Q: Part of this site is a strand whose backbone needs hydrogen-bond partners, and beside it greasy side chains mix with charged ones. How does a small binder satisfy both? The target is a bacterial polyamine aminopropyltransferase: MMMLDGVVQVSTKDEFVYHEMMAHVPLFAHGKAKNVLIIGGGDGGVLREVLRHPEVKRATLCEIDRSVIDLCREHFPEISDGAFDNKRTRVVIADGTKFVAETDERFDAILVDSTDPIGPGAVLFTKEFYADCKRALAPGGVLVTQNGLPFLQPSELRQSVGFFRDLFEDAFAYMATTPSYFGDAMSYGWASDNDDLRQFTVGEIEWRYAAAGAFPTKYWNPRVHVAAFALPNYVLDLVEA

The starting design is a 68-residue minibinder: DDWRVIIILKRTNPDSGTSAYVVIDFRVEDGNIDVDIKYYGNARESFSKEEVERIAQQAEEYVRRMMQ

The two are predicted to dock like this:
Amino acid sequence: MMMLDGVVQVSTKDEFVYHEMMAHVPLFAHGKAKNVLIIGGGDGGVLREVLRHPEVKRATLCEIDRSVIDLCREHFPEISDGAFDNKRTRVVIADGTKFVAETDERFDAILVDSTDPIGPGAVLFTKEFYADCKRALAPGGVLVTQNGLPFLQPSELRQSVGFFRDLFEDAFAYMATTPSYFGDAMSYGWASDNDDLRQFTVGEIEWRYAAAGAFPTKYWNPRVHVAAFALPNYVLDLVEA
Amino acid sequence: DDWRVIIILKRTNPDSGTSAYVVIDFRVEDGNIDVDIKYYGNARESFSKEEVERIAQQAEEYVRRMMQ
Repeated sequence: MMMLDGVVQVSTKDEFVYHEMMAHVPLFAHGKAKNVLIIGGGDGGVLREVLRHPEVKRATLCEIDRSVIDLCREHFPEISDGAFDNKRTRVVIADGTKFVAETDERFDAILVDSTDPIGPGAVLFTKEFYADCKRALAPGGVLVTQNGLPFLQPSELRQSVGFFRDLFEDAFAYMATTPSYFGDAMSYGWASDNDDLRQFTVGEIEWRYAAAGAFPTKYWNPRVHVAAFALPNYVLDLVEA
Repeated sequence: DDWRVIIILKRTNPDSGTSAYVVIDFRVEDGNIDVDIKYYGNARESFSKEEVERIAQQAEEYVRRMMQ
């Protein structure tokens, strides 16, 4: 019996929306992130954006399938844009659930870049996985998860944030608009034992952005960062259930 | 302007651990869509032509929405 697992879908036209918001919101909210773990993300887009932060000393990308990385580098090198060759990059070919369960490392941010709660990726949407992520976070660290389109796929976000409430002091979500997908928005699950990380003003995020060198972005900016946590009521119902 | 969409499909044989991949590459140039499909590993045995074409057609609808 053949198992269908893994679909990568990336467009040079709009990929910056997802990749920028996945990386920059948690990293500027943390403000001191040096050691970052990316689970999945074999196209390298999140990795590319993480590496733009000068304070990041190590970006670990844990991908179960080396061929996904190799195919993305061969066919679509502009997405990772050299990120896999950066001296701060460490690629680990492993099951992400086993990696976080077994590692002695502690990460300032864990970014779960997996899009499919069905099939082999379903293990990345479990309470057990999130508990292991919590153990692998350094004090004050933040977990961010890709949680799909909340209008079309409400159970994914509801379930993950429900698990976060059981495990973390702060459980919430933020959103980014995807220009090409029916006007719907991508949701990102948010979990941290530091409940101050979502409370920064635009001015505080502006200061952090300037300190990072004000690198050019196409979607994220300090006002967008803060506004991304202003959820419409139908999404608030999902995250507060 | 010129832009691309890439989709990678994967199937793994659980008995052998062998994986097969299909890369579907959409190139949008001057308002036209060109599609290239490449099969890797035993993908021609793991994926029917009909199912790959169906997936590519669904993805093309997505690409056309991004053109507008």

A: In that design, the binder's first strand pairs with the target's backbone from M3 to T12. Side chains from its sheet meet the target helix bearing L71 and H75, and its own helix reaches the target's S180 and F182. All structures and changes in binding described here are predictions, not measurements.

Q: What do R4T and R11M, both in the binder's first strand, do?

A: The mutant is less likely to bind, by the model. T4 keeps the backbone pairing with target T12 but loses arginine's salt bridge to E78 and hydrogen bond to H75. M11 touches only target M2, where arginine also reached M3 and L4. Either loss could matter, and the starting design remains the parent.

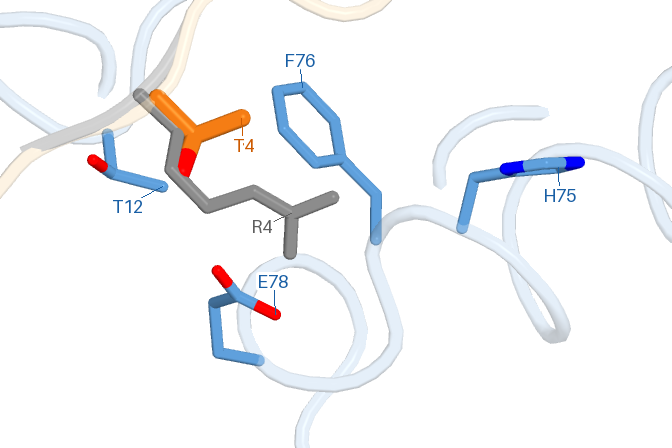
R4T near target T12, H75, F76 and E78, with the old side chain gray, the new one orange and target residues blue. Each close-up shows one of several predicted models, with close polar atoms joined by dashes; only those that persist from model to model count as bonds in the text.

Q: What about I7V and K10E, in the same strand?

A: The model makes binding far less likely, and cannot place the binder with confidence. In the parent, I7 rests against target Q9 and K10 forms a salt bridge with target D65. Glutamate would plausibly be repelled there, though the smaller valine may contribute. Neither is kept.

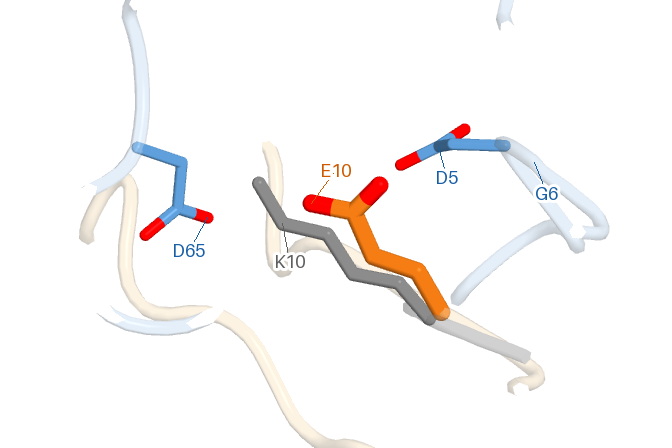
K10E with target D5, G6 and D65.

Q: And W3Y, at the start of that strand, with K10H?

A: This mutant is far less likely to bind, by the model. Y3 lies against target K13, as tryptophan did. H10 keeps the backbone bonds to target D5 and G6 but loses the D65 salt bridge. Histidine is shorter and mostly uncharged, which may explain the drop, though tyrosine could share responsibility. The parent stays.

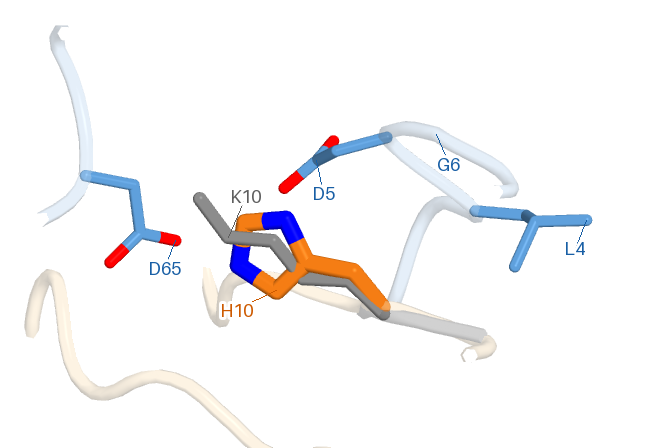
K10H with target L4, D5, G6 and D65.

Q: How do W3F and I6L fare?

A: By the model, the mutant is more likely to bind, and it becomes the parent. F3 still meets target K13, while L6 keeps isoleucine's backbone pairing with V10 and contact with H75 and F76. Further along, binder I8 gains a backbone bond to target V7 and binder K10 loses one to D5. The strand may settle better, but neither replacement can be credited alone.

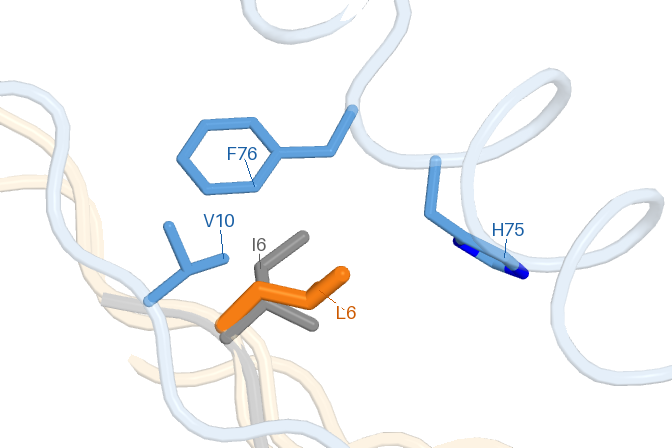
I6L with target V10, H75 and F76.

Q: What follows from L6Y with M66W, in the binder's helix?

A: Binding becomes far less likely in the model, so both are dropped. Y6 leaves target H75 and reaches V10 and I79, while W66 adds S11 and S180 to methionine's contact with K13. Binder I8 loses its backbone bond to target V7. Despite their new contacts, the larger rings may disturb the fit.

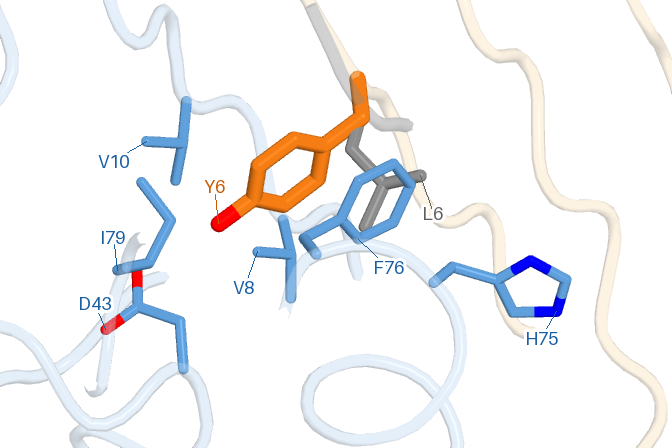
L6Y with target V8, V10, D43, H75, F76 and I79.

Q: How about F3Y with R4L?

A: The predicted result is a mutant far less likely to bind, and the parent stands. Y3 keeps the contact with target K13. L4 retains the backbone bonds and touches target F76, but cannot make arginine's polar links to H75 and E78. A greasy side chain may suit this spot poorly, although tyrosine's share is unknown.

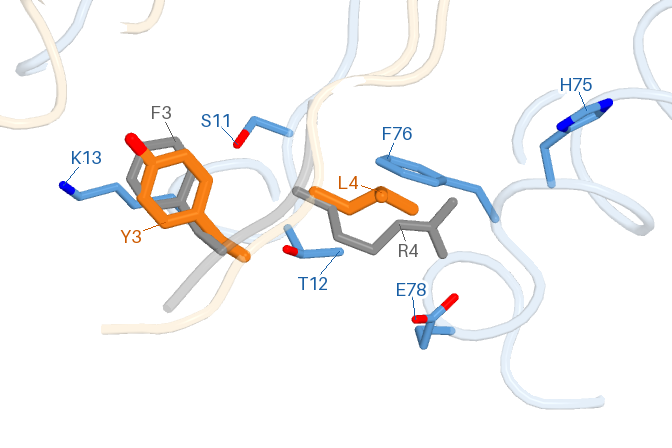
R4L and F3Y with target S11, T12, K13, H75, F76 and E78.

Q: What happens with I8L in the first strand and R65M in the helix?

A: The modelled chance of binding is about the same, so the parent is retained. L8 stays paired with target V8 but trades V7 and L71 for V68, another hydrophobic partner. M65 lies against target F182 as arginine did, suggesting that this contact needs no charge.

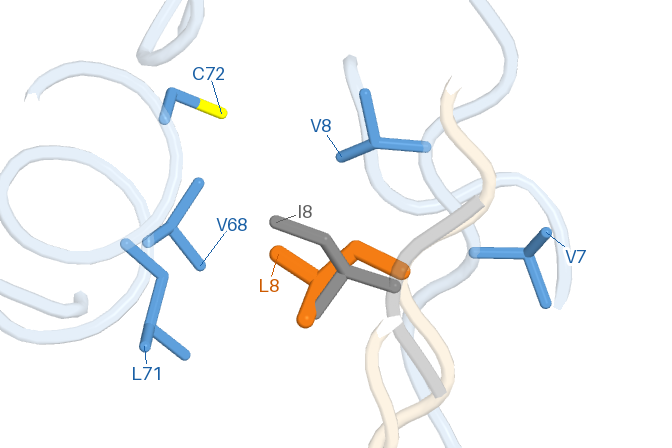
I8L with target V7, V8, V68, L71 and C72.

Q: And A20G with D25T, in the binder's second strand?

A: This pair is more likely to bind, by the model, and is carried forward as the parent. Neither original residue had a lasting target contact. G20 still has none, and T25 only grazes target H75. Binder L6 shifts from H75 toward target V8, V10 and C72. The effect may be indirect, perhaps because threonine favors strands more than aspartate does, but the contacts do not settle it.

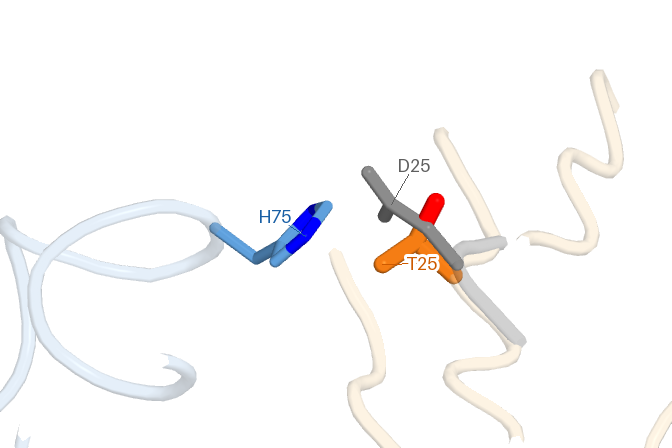
D25T with target H75.

Q: What do L6V and M66D give?

A: The mutant is about as likely to bind in the model, and is not adopted. V6 keeps the pairing with target V10 and touches F76, but gives up leucine's side-chain contacts with V8, V10 and C72. D66 keeps the backbone hydrogen bond to target K13 without methionine's packing. Its negative charge near that lysine might compensate, though no salt bridge appears.

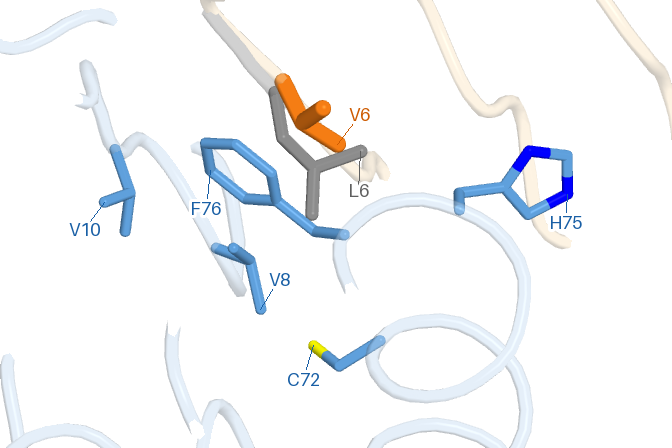
L6V with target V8, V10, C72, H75 and F76.

Q: What of S19P in the second strand and Y62Q in the helix?

A: By the model, binding is about equally likely, leaving the parent in place. Neither serine nor proline at 19 holds a target contact. Y62 touched target M2 and hydrogen-bonded to S180, whereas Q62 bonds to the backbone of M1 and touches Y181. One polar arrangement seems to substitute for another.

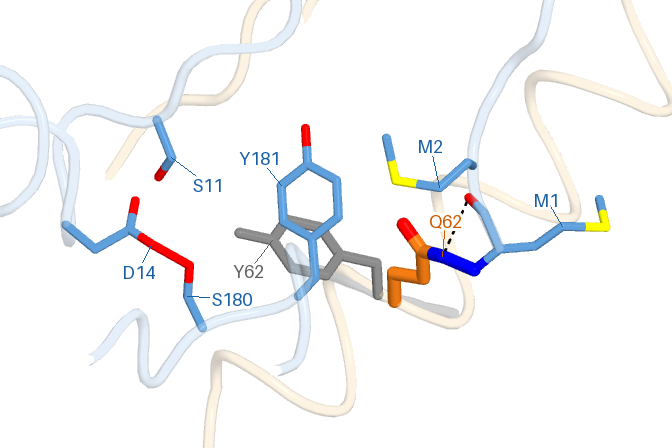
Y62Q with target M1, M2, S11, D14, S180 and Y181.

Q: How does F3I do alongside R65H?

A: It is less likely to bind, by the model, and is set aside. I3 still meets target K13, but H65 loses arginine's contact with F182, and binder R4 loses a backbone hydrogen bond to target S11. A flat ring may suit the lysine's carbon chain better than a branched group, though the two replacements cannot be separated.

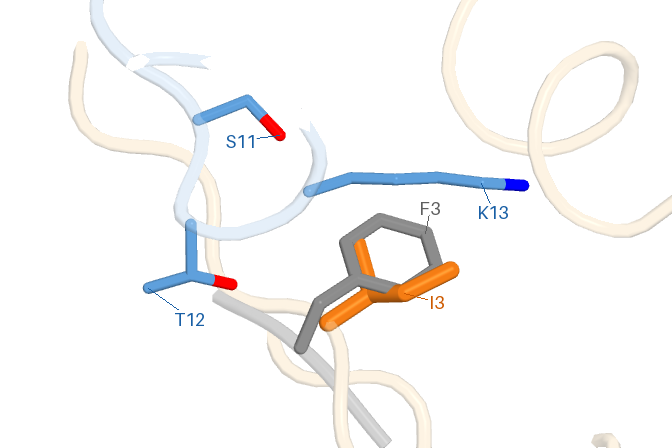
F3I with target S11, T12 and K13.

Q: And L9M, in the first strand, with R65Q?

A: The predicted likelihood of binding hardly moves, so the parent continues. L9 only brushed target L4 and G6, while M9 rests against D5 and G6. Q65 loses target F182, and binder Y62 loses S180. Those helix contacts appear dispensable, unless methionine offsets their loss.

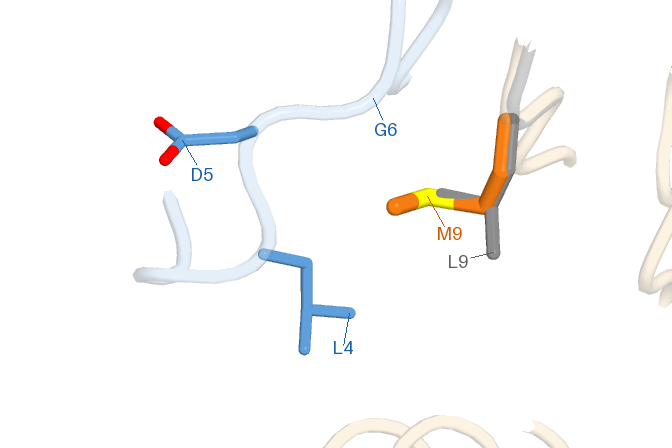
L9M with target L4, D5 and G6.

Q: What about F3Y with Q58W in the helix?

A: The model finds this mutant less likely to bind, and neither replacement is kept. Y3 still meets target K13, and W58 leans on target M1 and L4, where glutamine only skimmed L4. These contacts do not explain the decline. Every mutant carrying Y3 has fared worse, which makes it suspect, but it has always come with another replacement.

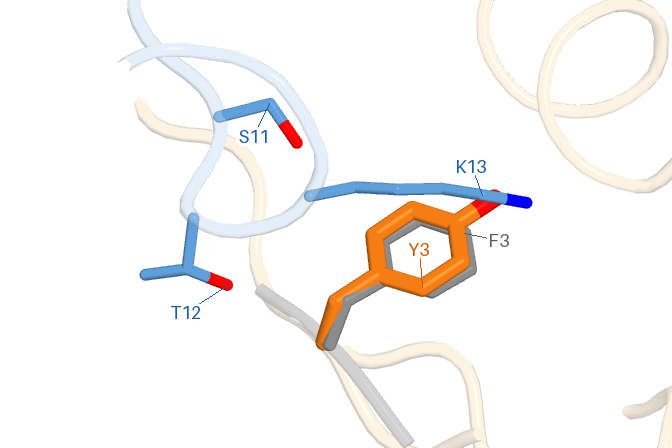
F3Y with target S11, T12 and K13.

Q: What comes of I8M and Y62H?

A: Binding is about as likely as before, by the model, and the parent holds. M8 preserves isoleucine's contacts with target V7, V8 and L71 and adds V68. H62 touches target M2 and hydrogen-bonds to the backbone of S180, much as tyrosine engaged those residues. Both seem to do the old jobs.

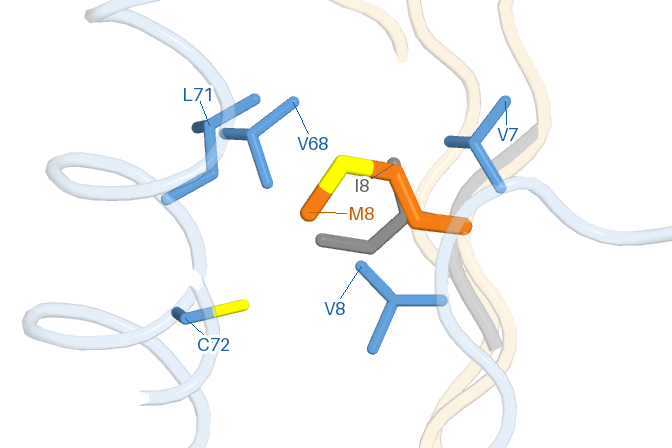
I8M with target V7, V8, V68, L71 and C72.

Q: And R4D with M67G, near the end of the helix?

A: The mutant's modelled chance of binding is essentially unchanged, and the parent is kept. D4 retains the backbone bonds to target S11 and T12 and the contact with F76, but loses the H75 bond and sets a like charge beside E78. G67, like methionine, scarcely reaches target K13. Arginine's salt bridge therefore looks nonessential, and its loss alone is a doubtful explanation for the R4T and R4L mutants.

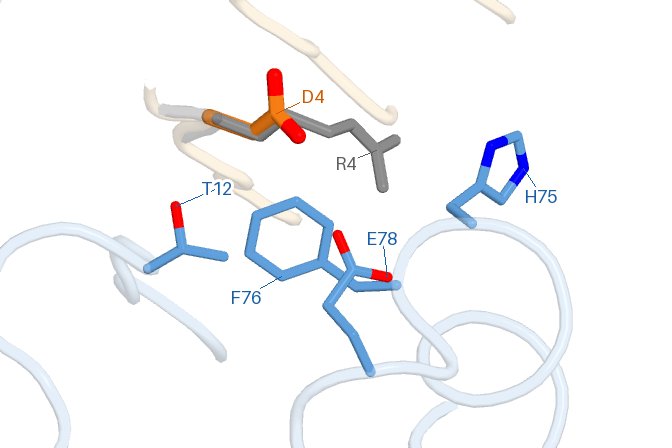
R4D with target T12, H75, F76 and E78.

Q: Which design is best overall?

A: The one carrying W3F, I6L, A20G and D25T. By the model, it is far more likely to bind than the start, and its interface is predicted with confidence: DDFRVLIILKRTNPDSGTSGYVVITFRVEDGNIDVDIKYYGNARESFSKEEVERIAQQAEEYVRRMMQ

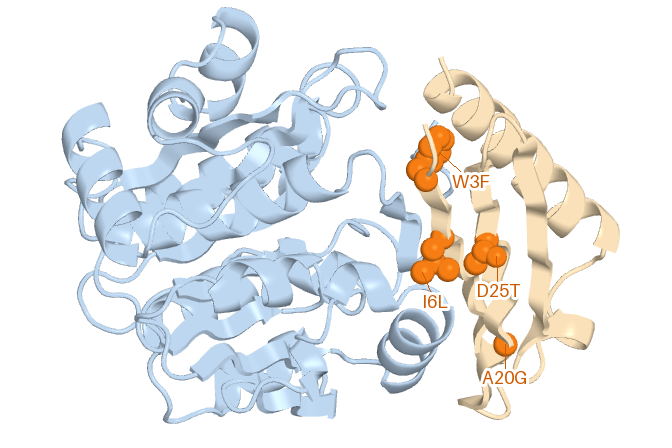
The whole final complex, with the target pale blue, the binder pale orange and side chains that differ from the start as orange spheres.

Q: What does this target want from a binder?

A: The predictions favor a strand paired with target V7 to T12 through binder positions 4, 6 and 8. They favor medium hydrophobic side chains at 6 and 8, facing target V8, V10, L71 and F76, with phenylalanine at 3 against K13 and lysine at 10 beside D65. Binder Y21, V23 and Y40 cover the target helix around L71 and H75, though they were never varied. G20 and T25 are favored as a pair, while helix positions 62 and 65 look flexible, and position 4 accepts arginine or aspartate.

The predictions argue against giving up the positive charge at 10, tyrosine at 3, leucine or threonine at 4, and bulky rings at 6 and 66 together. Each of these cautions rests on paired replacements, so it remains an inference.